# Side-chain substitutions in a minibinder against a Myxococcia SnoaL-like protein

The target is a SnoaL-like domain-containing protein from Myxococcia.

Target sequence: MDAESSERHVRHYLDAIGRGDHAVALECFNEDATWTTPPSMPWASVFHGRQAIFDEYFAVDKGLFTTGMDSYDLEQTCVIATPTHVVVEMTHRSTGLNGKKYETDHCIVFEMRNGRIDAVREYIDSLYLQRQMID

Starting binder: MSEEELEEEFEEELEELKDIYPEDVKEAYERLEENGGDSEEAKEQFWRDLREAFENYRKDLKELKEEFEEKLSR

Predicted starting complex, target first:
Amino acid sequence: MDAESSERHVRHYLDAIGRGDHAVALECFNEDATWTTPPSMPWASVFHGRQAIFDEYFAVDKGLFTTGMDSYDLEQTCVIATPTHVVVEMTHRSTGLNGKKYETDHCIVFEMRNGRIDAVREYIDSLYLQRQMID
Amino acid sequence: MSEEELEEEFEEELEELKDIYPEDVKEAYERLEENGGDSEEAKEQFWRDLREAFENYRKDLKELKEEFEEKLSR
């Protein structure tokens, strides 16, 4: 797999998430893929397996945002790809259950294996998010 | 109960569990407001309440999946 193919795959995943197409998004992962969340958040963990990522971690959105699944506003601001890694900077815009507007910046590292996502590490501005949730 | 019926029951229970989790988060927000909202103690308790809500959801989901797998194996 080359860098362009890795980038296309991750963009395909992000587009599917943005439109709420969870079946397509799930298939973008290897079955044993992992997702590591920011350690300072209440949902800090390593989720093992693509089904756990979707069933356990993605439920966080139901507790944070007034989303319909089709309302994800994800703007990719920078993408850097190698044959094995794709780094995406993006902004997630949403409205929280507390009624506040969120404009959360993410840096997400995707590791690729066998043409699919194998590991994800998520980084966010934790201070900003905490202030929006509490303050 | 057929395998198909067990799968339908599991999906219904999973959706119910997913609907309960955001209610727990809303209760945490209500407690934060009741506790004044500005104190460091109230904010720290809110953070703990969110962590507990998420961990309880994960525990309940794990139990539901284990119960489903056990029923399939009978």
């Amino acid at each position: 797999m080359d860098a362009e193919s890795s980038e296309r795959h991750v963009r395909h995943y992000l587009d599917a998430i943005g439109r709420g197409d969870h079946a397509v998004a799930l298939e973008c992962f290897n079955e044993d893929a992992t997702w590591t969340t920011p350690p300072s958040m209440p949902w800090a963990s390593v989720f093992h397996g693509r089904q756990a990522i979707f069933d356990e971690y993605f439920a966080v959105d139901k507790g944070l945002f007034t989303t319909g699944m089709d309302s994800y506003d994800l703007e990719q601001t920078c993408v850097i790809a190698t044959p094995t890694h794709v780094v995406v900077e993006m902004t997630h815009r949403s409205t929280g259950l507390n009624g506040k507007k969120y404009e959360t910046d993410h840096c997400i590292v995707f590791e690729m294996r066998n043409g699919r996502i194998d590991a994800v590490r998520e980084y966010i501005d934790s201070l900003y998010l905490q202030r929006q949730m509490i303050d | 109960m057929s395998e198909e019926e067990l799968e339908e029951e599991f999906e219904e229970e999973l959706e119910e569990l997913k609907d309960i989790y955001p209610e727990d988060v809303k209760e945490a927000y209500e407690r934060l407001e009741e506790n004044g909202g500005d104190s460091e103690e109230a904010k720290e308790q809110f953070w703990r309440d969110l962590r507990e809500a998420f961990e309880n959801y994960r525990k309940d989901l794990k139990e539901l999946k284990e119960e489903f797998e056990e029923k399939l194996s009978r």

The structures and the effects on binding described here are computed predictions, not measurements.

## The middle of the binder's second helix

Trial 1 makes Phe54Leu, Tyr57Gly and Arg58Glu in the starting binder, our first reference, and is predicted to render it far less potent. The variant cannot be placed reliably on the target, so only the old contacts can guide us. Phe54 sits against target Trp43, Phe47, Glu56 and Val60, while Tyr57 touches target Ala59 and hydrogen-bonds to the backbone of Asp55. Arg58 hydrogen-bonds to target Ser45, rests on Phe47 and forms a salt bridge with Glu56. Lost aromatic surface, a helix-weakening glycine and a reversed charge could all contribute.

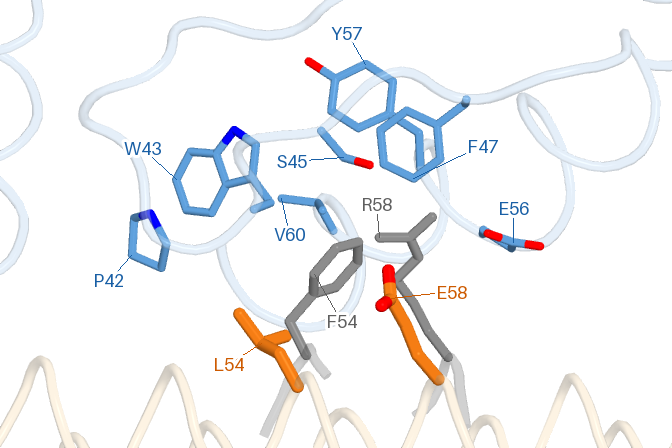
Phe54Leu and Arg58Glu, overlaid on the earlier pose, near target Trp43, Ser45, Phe47, Glu56 and Val60, with old side chains gray, new ones orange and target residues blue. Here and below, any dashes link polar atoms that lie close in one sampled model; some don't hold up in repeat predictions, and the text doesn't count them.

With Lys62Arg in trial 2, the binder is predicted to bind more avidly. The lysine has no consistent partner, whereas the arginine forms a salt bridge with target Glu56, and binder Arg58 now also leans against that glutamate. Arginine's longer reach and broad guanidinium group probably make the carboxylate easier to engage. This variant becomes the reference.

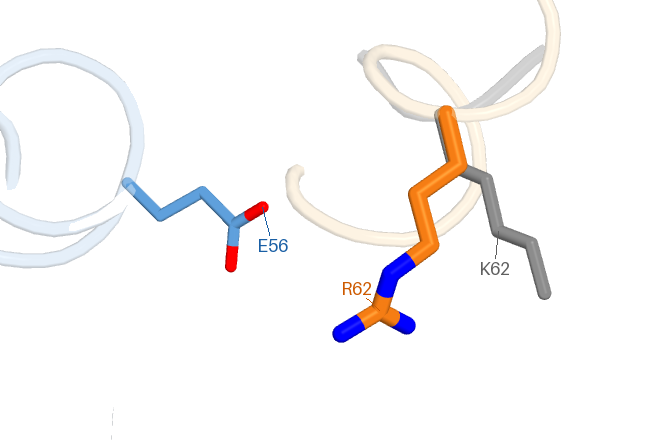
Lys62Arg beside target Glu56.

## Around the target's Pro42 loop

In trial 3, assuming the binder acquires Arg51Gln, the complex is expected to be less stable. In the reference, Arg51 lies against target Pro42 and hydrogen-bonds to the backbone of Pro42 and Ala44. Glutamine keeps the proline contact but not the hydrogen bonds, probably because it is too short. Binder Trp47 also loses its hydrogen bond to the backbone of target Ser40.

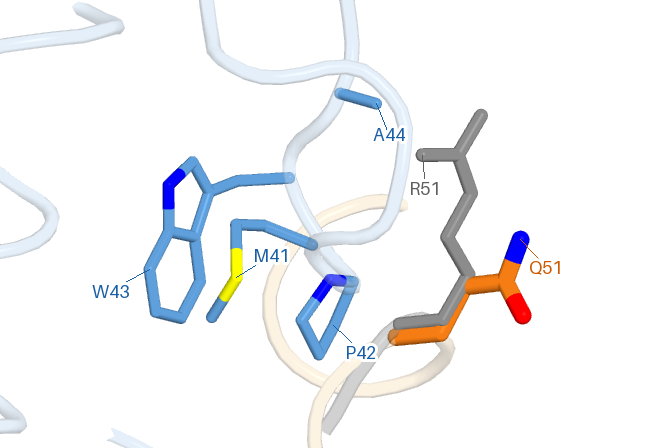
Arg51Gln beside target Met41, Pro42, Trp43 and Ala44.

Trial 4, Arg51Val, renders the binder far less potent in the prediction. Valine still touches target Pro42, but its side chain cannot hydrogen-bond, and its branched shape suits a helix poorly. The disturbance spreads: binder Trp47 loses target Ser40 and Met41, and binder Leu50 comes off Pro42. Touching the proline is apparently not enough at position 51, so the arginine stays.

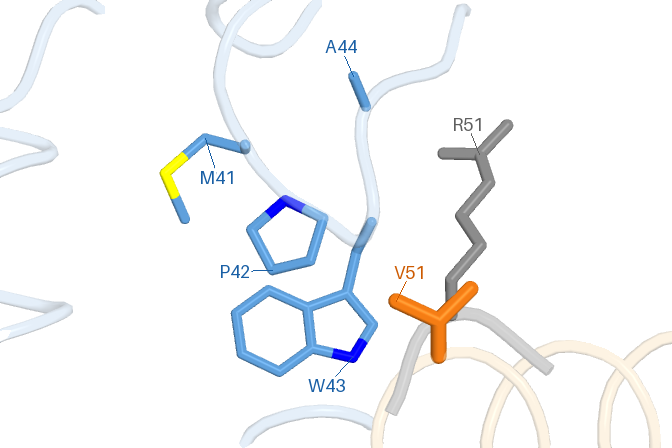
Arg51Val beside target Met41, Pro42, Trp43 and Ala44.

## Contacts with target Met133, Asp135 and the Asp55 helix

With Phe10Tyr, Tyr29Phe and Arg58Gln in trial 5, the binder is expected to bind much less avidly. No trustworthy arrangement of the complex emerges. In the reference, Phe10 has no regular partner, but Tyr29 touches target Asn98 and Met133 and hydrogen-bonds to the Met133 backbone. Phenylalanine lacks the hydroxyl for that bond, and glutamine at 58 cannot form a salt bridge with target Glu56. Either loss could matter.

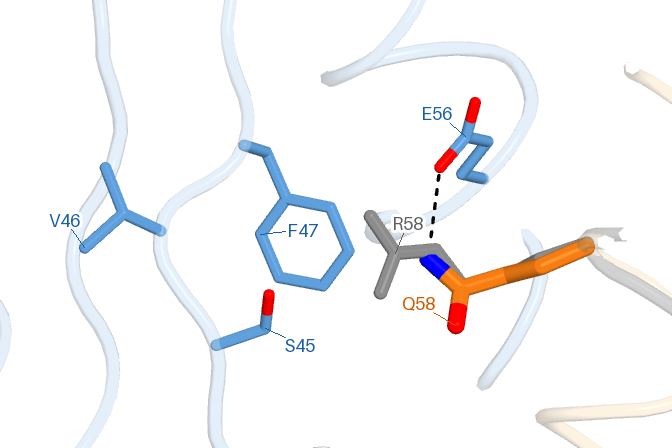
Arg58Gln near target Ser45, Val46, Phe47 and Glu56.

Should the binder acquire Lys43Leu, as in trial 6, the modelled complex is less stable. Lysine does two jobs here, laying its aliphatic stem against target Ile134 and pairing its charge with Asp135. Leucine manages only the first. Binder Tyr29 also loses its hydrogen bond to target Met133, and Trp47 slips off Ile134. The charged tip seems to help hold this end of the interface in place.

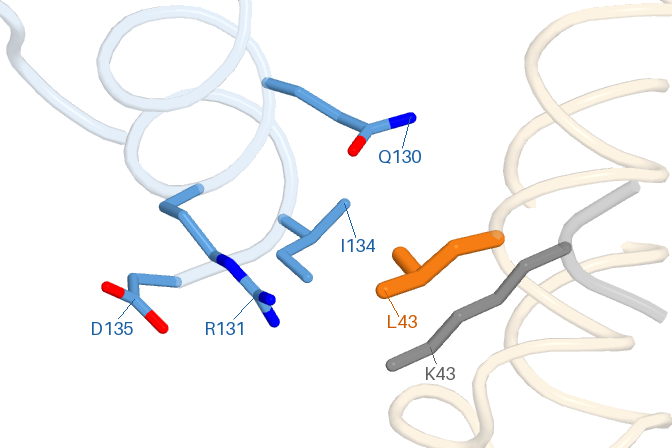
Lys43Leu near target Gln130, Arg131, Ile134 and Asp135.

Arg62Glu, in trial 7, is computed to make the binder far less potent. The salt bridge to target Glu56 disappears, and the new glutamate finds no lasting partner. Binder Arg58 fits less closely against Glu56, and the bond from Trp47 to target Ser40 goes too. Repulsion between carboxylates is a likely cause. Across lysine, arginine and glutamate, this position appears to reward a positive charge that can reach Glu56.

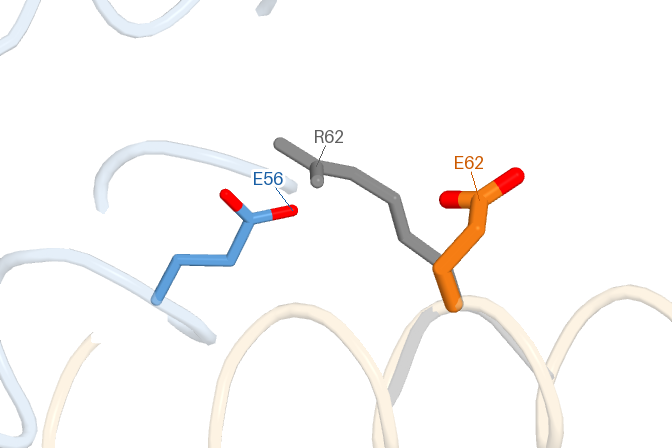
Arg62Glu beside target Glu56.

With Leu14Tyr, Leu50Ala and Tyr57Thr in trial 8, the binder is predicted to bind less avidly. On the first helix, Leu14 only grazes target Asp55, whereas tyrosine rests against it and adds a hydrogen bond. On the second, Ala50 no longer reaches target Pro42, and Thr57 gives up the old contacts with Asp55 and Ala59. The gaps left by the smaller side chains plausibly outweigh the new bond, though the three effects cannot be separated.

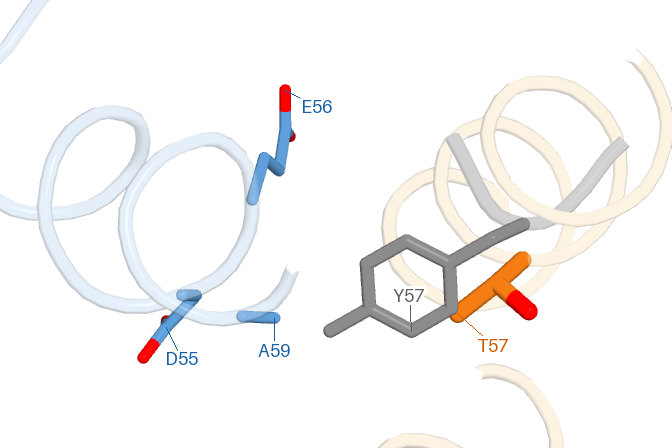
Tyr57Thr near target Asp55, Glu56 and Ala59.

In trial 9, assuming the binder takes on Tyr57Phe, Leu61Val and Lys65Arg, the complex is predicted to be more stable. Phe57 gives up the hydrogen bond to the target Asp55 backbone, but keeps Ala59 and now also lies against Glu56. Val61 retains target Glu56 while releasing Asp55, Arg65 preserves the salt bridge to Asp55, and binder Leu14 settles against that aspartate. A snugger fit along this target helix may be the reason, but no single substitution can be credited. All three are carried into the new reference.

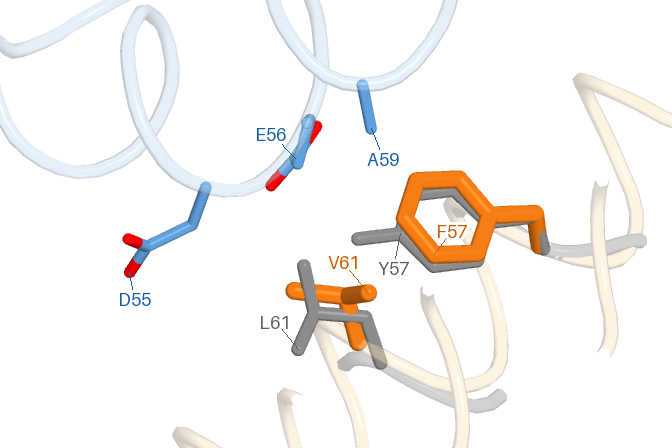
Tyr57Phe and Leu61Val beside target Asp55, Glu56 and Ala59.

## Binder position 58 and the target's acidic side chains

Trial 10 combines Lys43Glu, Arg58Thr and Arg65Leu, which is expected to leave the binder less potent. Each removes a salt bridge, to target Asp135, Glu56 and Asp55 respectively. Glu43 still touches target Ile134, Thr58 keeps Phe47 but loses Ser45, and Leu65 makes no stable contact. The remaining nonpolar contacts apparently cannot replace the charge pairing.

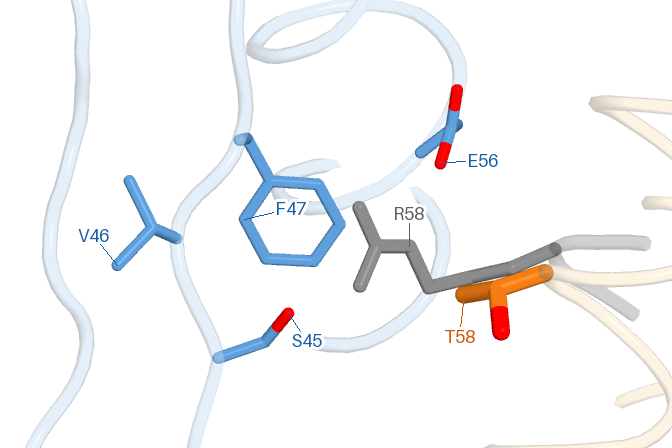
Arg58Thr near target Ser45, Val46, Phe47 and Glu56.

With Arg58Gln alone in trial 11, the binder is predicted to bind far less avidly. Glutamine hydrogen-bonds to target Glu56, but the salt bridge, the bond to Ser45 and the contact with Phe47 all go. Binder Trp47 also lets go of target Ser40. This isolates position 58, where arginine's length and charge seem to let it link the target's strand region to the neighboring helix. It also suggests that Arg58Gln contributed to the result of trial 5.

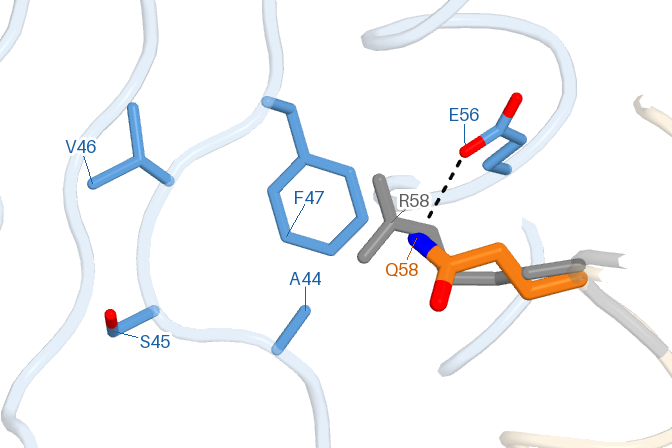
Arg58Gln near target Ala44, Ser45, Val46, Phe47 and Glu56.

In trial 12, if the binder acquires Phe10Tyr, Val25Ser and Arg58Gln, the computed complex is less stable. Gln58 again engages only target Glu56. Tyr10 hydrogen-bonds to target Asp55, which the phenylalanine merely brushes, and Ser25 keeps valine's contact with target Gly63 while bonding to its backbone. Binder Tyr21 also gains a bond to the target Val60 backbone. The penalty is milder than for Arg58Gln alone, so these first-helix bonds may partly compensate, but the reference stands.

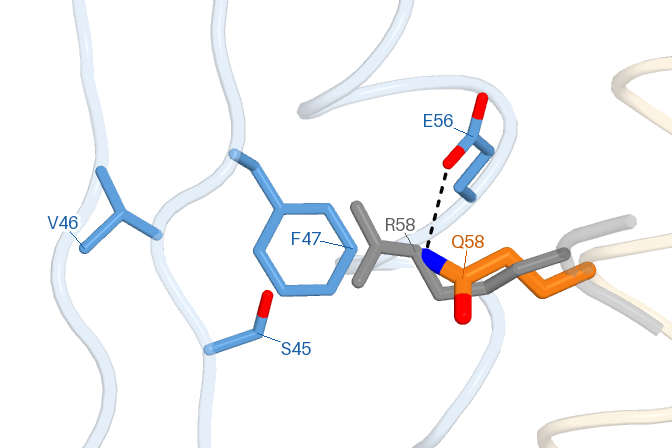
Arg58Gln, from the variant that also carries Phe10Tyr and Val25Ser, near target Ser45, Phe47 and Glu56.

## Both binder helices along the target's Glu56 helix

Trial 13, with Tyr21Thr, Phe57Asn and Arg65Gly, is predicted to render the binder much less potent. Its position on the target is too uncertain to read new contacts. In the reference, Tyr21 covers target Ala59 and Val60, Phe57 covers Glu56 and Ala59, and Arg65 pairs with Asp55. Small polar residues in place of both rings, together with a glycine in place of the charge, probably leave too little to grip this helix.

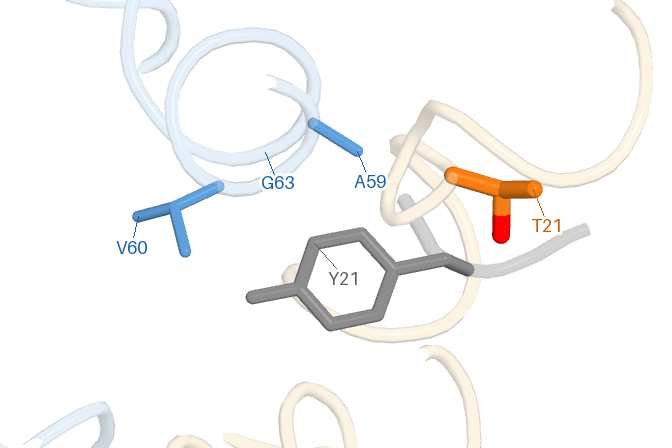
Tyr21Thr, overlaid on the earlier pose, near target Ala59, Val60 and Gly63.

With Arg51Lys, Arg58Ser and Val61Glu in trial 14, the binder is expected to bind far less avidly. Again there is no dependable model of the complex. Arg51 touches target Pro42 in this reference, and lysine might do the same. Serine, however, is too short to span target Ser45, Phe47 and Glu56 as Arg58 does, and Glu61 puts a negative charge where valine meets Glu56. Those two are the likelier causes, although this trial cannot show it.

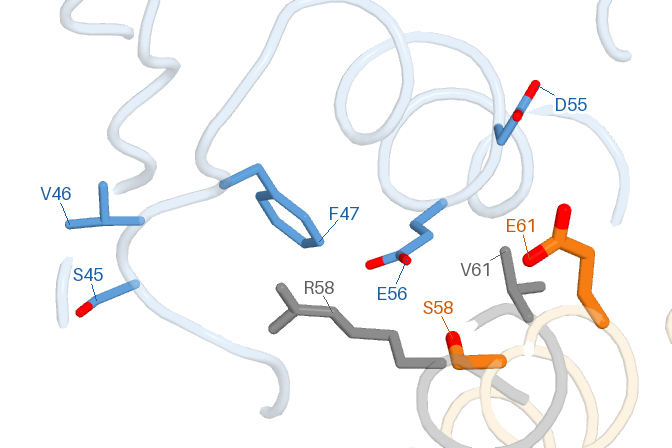
Arg58Ser and Val61Glu near target Ser45, Phe47, Asp55 and Glu56.

## The binder's first helix and the aromatic patch

Assuming the binder acquires Arg31Asn in trial 15, the complex is expected to be about as stable as before. Neither side chain at this first-helix position makes steady contact with the target, which probably explains why losing the charge matters so little. The reference keeps Arg31.

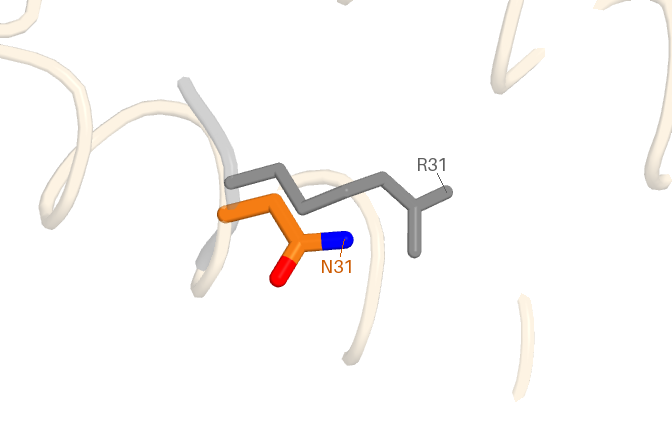
Arg31Asn, with no target residue close enough to be drawn.

In trial 16, Lys18Gln, Phe54Trp and Arg58His are computed to render the binder far less potent. Lys18 touches target Asp55, Lys62 and Met69; glutamine keeps Lys62, adds Ala59 and bonds to the Asp55 backbone. Trp54 meets the same target residues as phenylalanine, while His58 keeps only a hydrogen bond to Glu56. Binder Trp47 loses target Ser40 and Met41, and Leu50 leaves Pro42. The larger ring may push that loop away, but losing Arg58 could by itself explain the result.

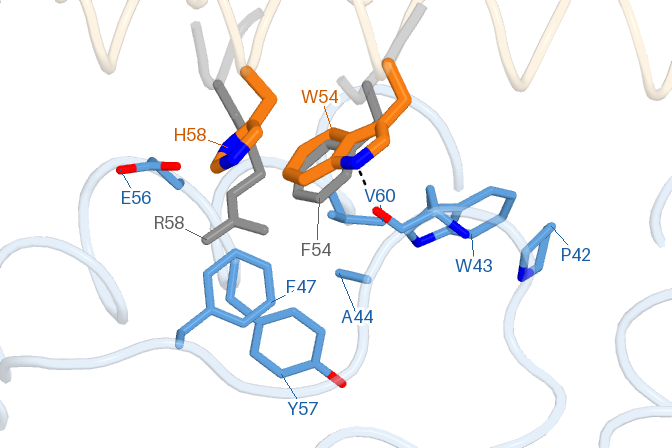
Phe54Trp and Arg58His near target Pro42, Trp43, Phe47, Glu56 and Val60.

With Leu32Phe, Leu50Ser and Phe54Met in trial 17, the binder is predicted to bind much less avidly. Phe32 makes fuller contact with target Ile134 than leucine does, but Ser50 loses Pro42. Met54 keeps target Trp43 and Val60 while losing Phe47 and Glu56, and the bond from binder Trp47 to target Ser40 breaks. Arg58 is unchanged here, so the thinner nonpolar contact in the center is a plausible cause.

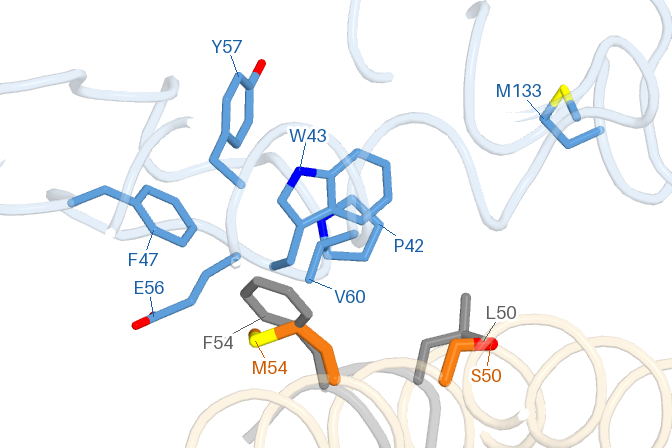
Phe54Met and Leu50Ser near target Pro42, Trp43, Phe47, Glu56, Val60 and Met133.

## The interface as a whole

The best design is the reference from trial 9, carrying Tyr57Phe, Leu61Val, Lys62Arg and Lys65Arg. It is predicted to bind far better than the starting binder, and its interface is modelled with confidence.

Final binder: MSEEELEEEFEEELEELKDIYPEDVKEAYERLEENGGDSEEAKEQFWRDLREAFENFRKDVRELREEFEEKLSR

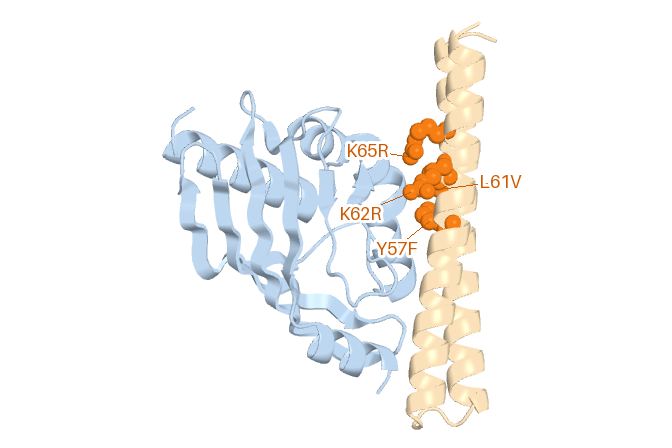
The final complex, with the target pale blue, the binder pale orange and the side chains that differ from the start as orange spheres.

The predictions favor long, positively charged side chains facing the target's acids. The clearest cases are binder Arg58 and Arg62 at target Glu56, and Lys43 at target Asp135. Arg65 pairs with target Asp55, although it is never tested alone. Binder position 51, beside the target's Pro42 loop, also prefers arginine to glutamine or valine.

They also favor a well-filled nonpolar center, though that evidence comes from combined substitutions: binder Phe54 against target Trp43, Phe47 and Val60, Leu50 on Pro42, and the rings of Tyr21 and Phe57 over Ala59. Binder Trp47 is never substituted, but it spans the target's Pro42 loop and the helix bearing Met133 and Ile134, and many variants predicted to be weaker lose its hydrogen bond to Ser40.

By these predictions, avoid negative charge near target Glu56, shorter replacements for binder Arg51 or Arg58, and small residues at the central nonpolar positions. New hydrogen bonds from the first helix do not fully repay such losses in any variant tried, while a position away from the target, such as binder residue 31, appears to leave room for change.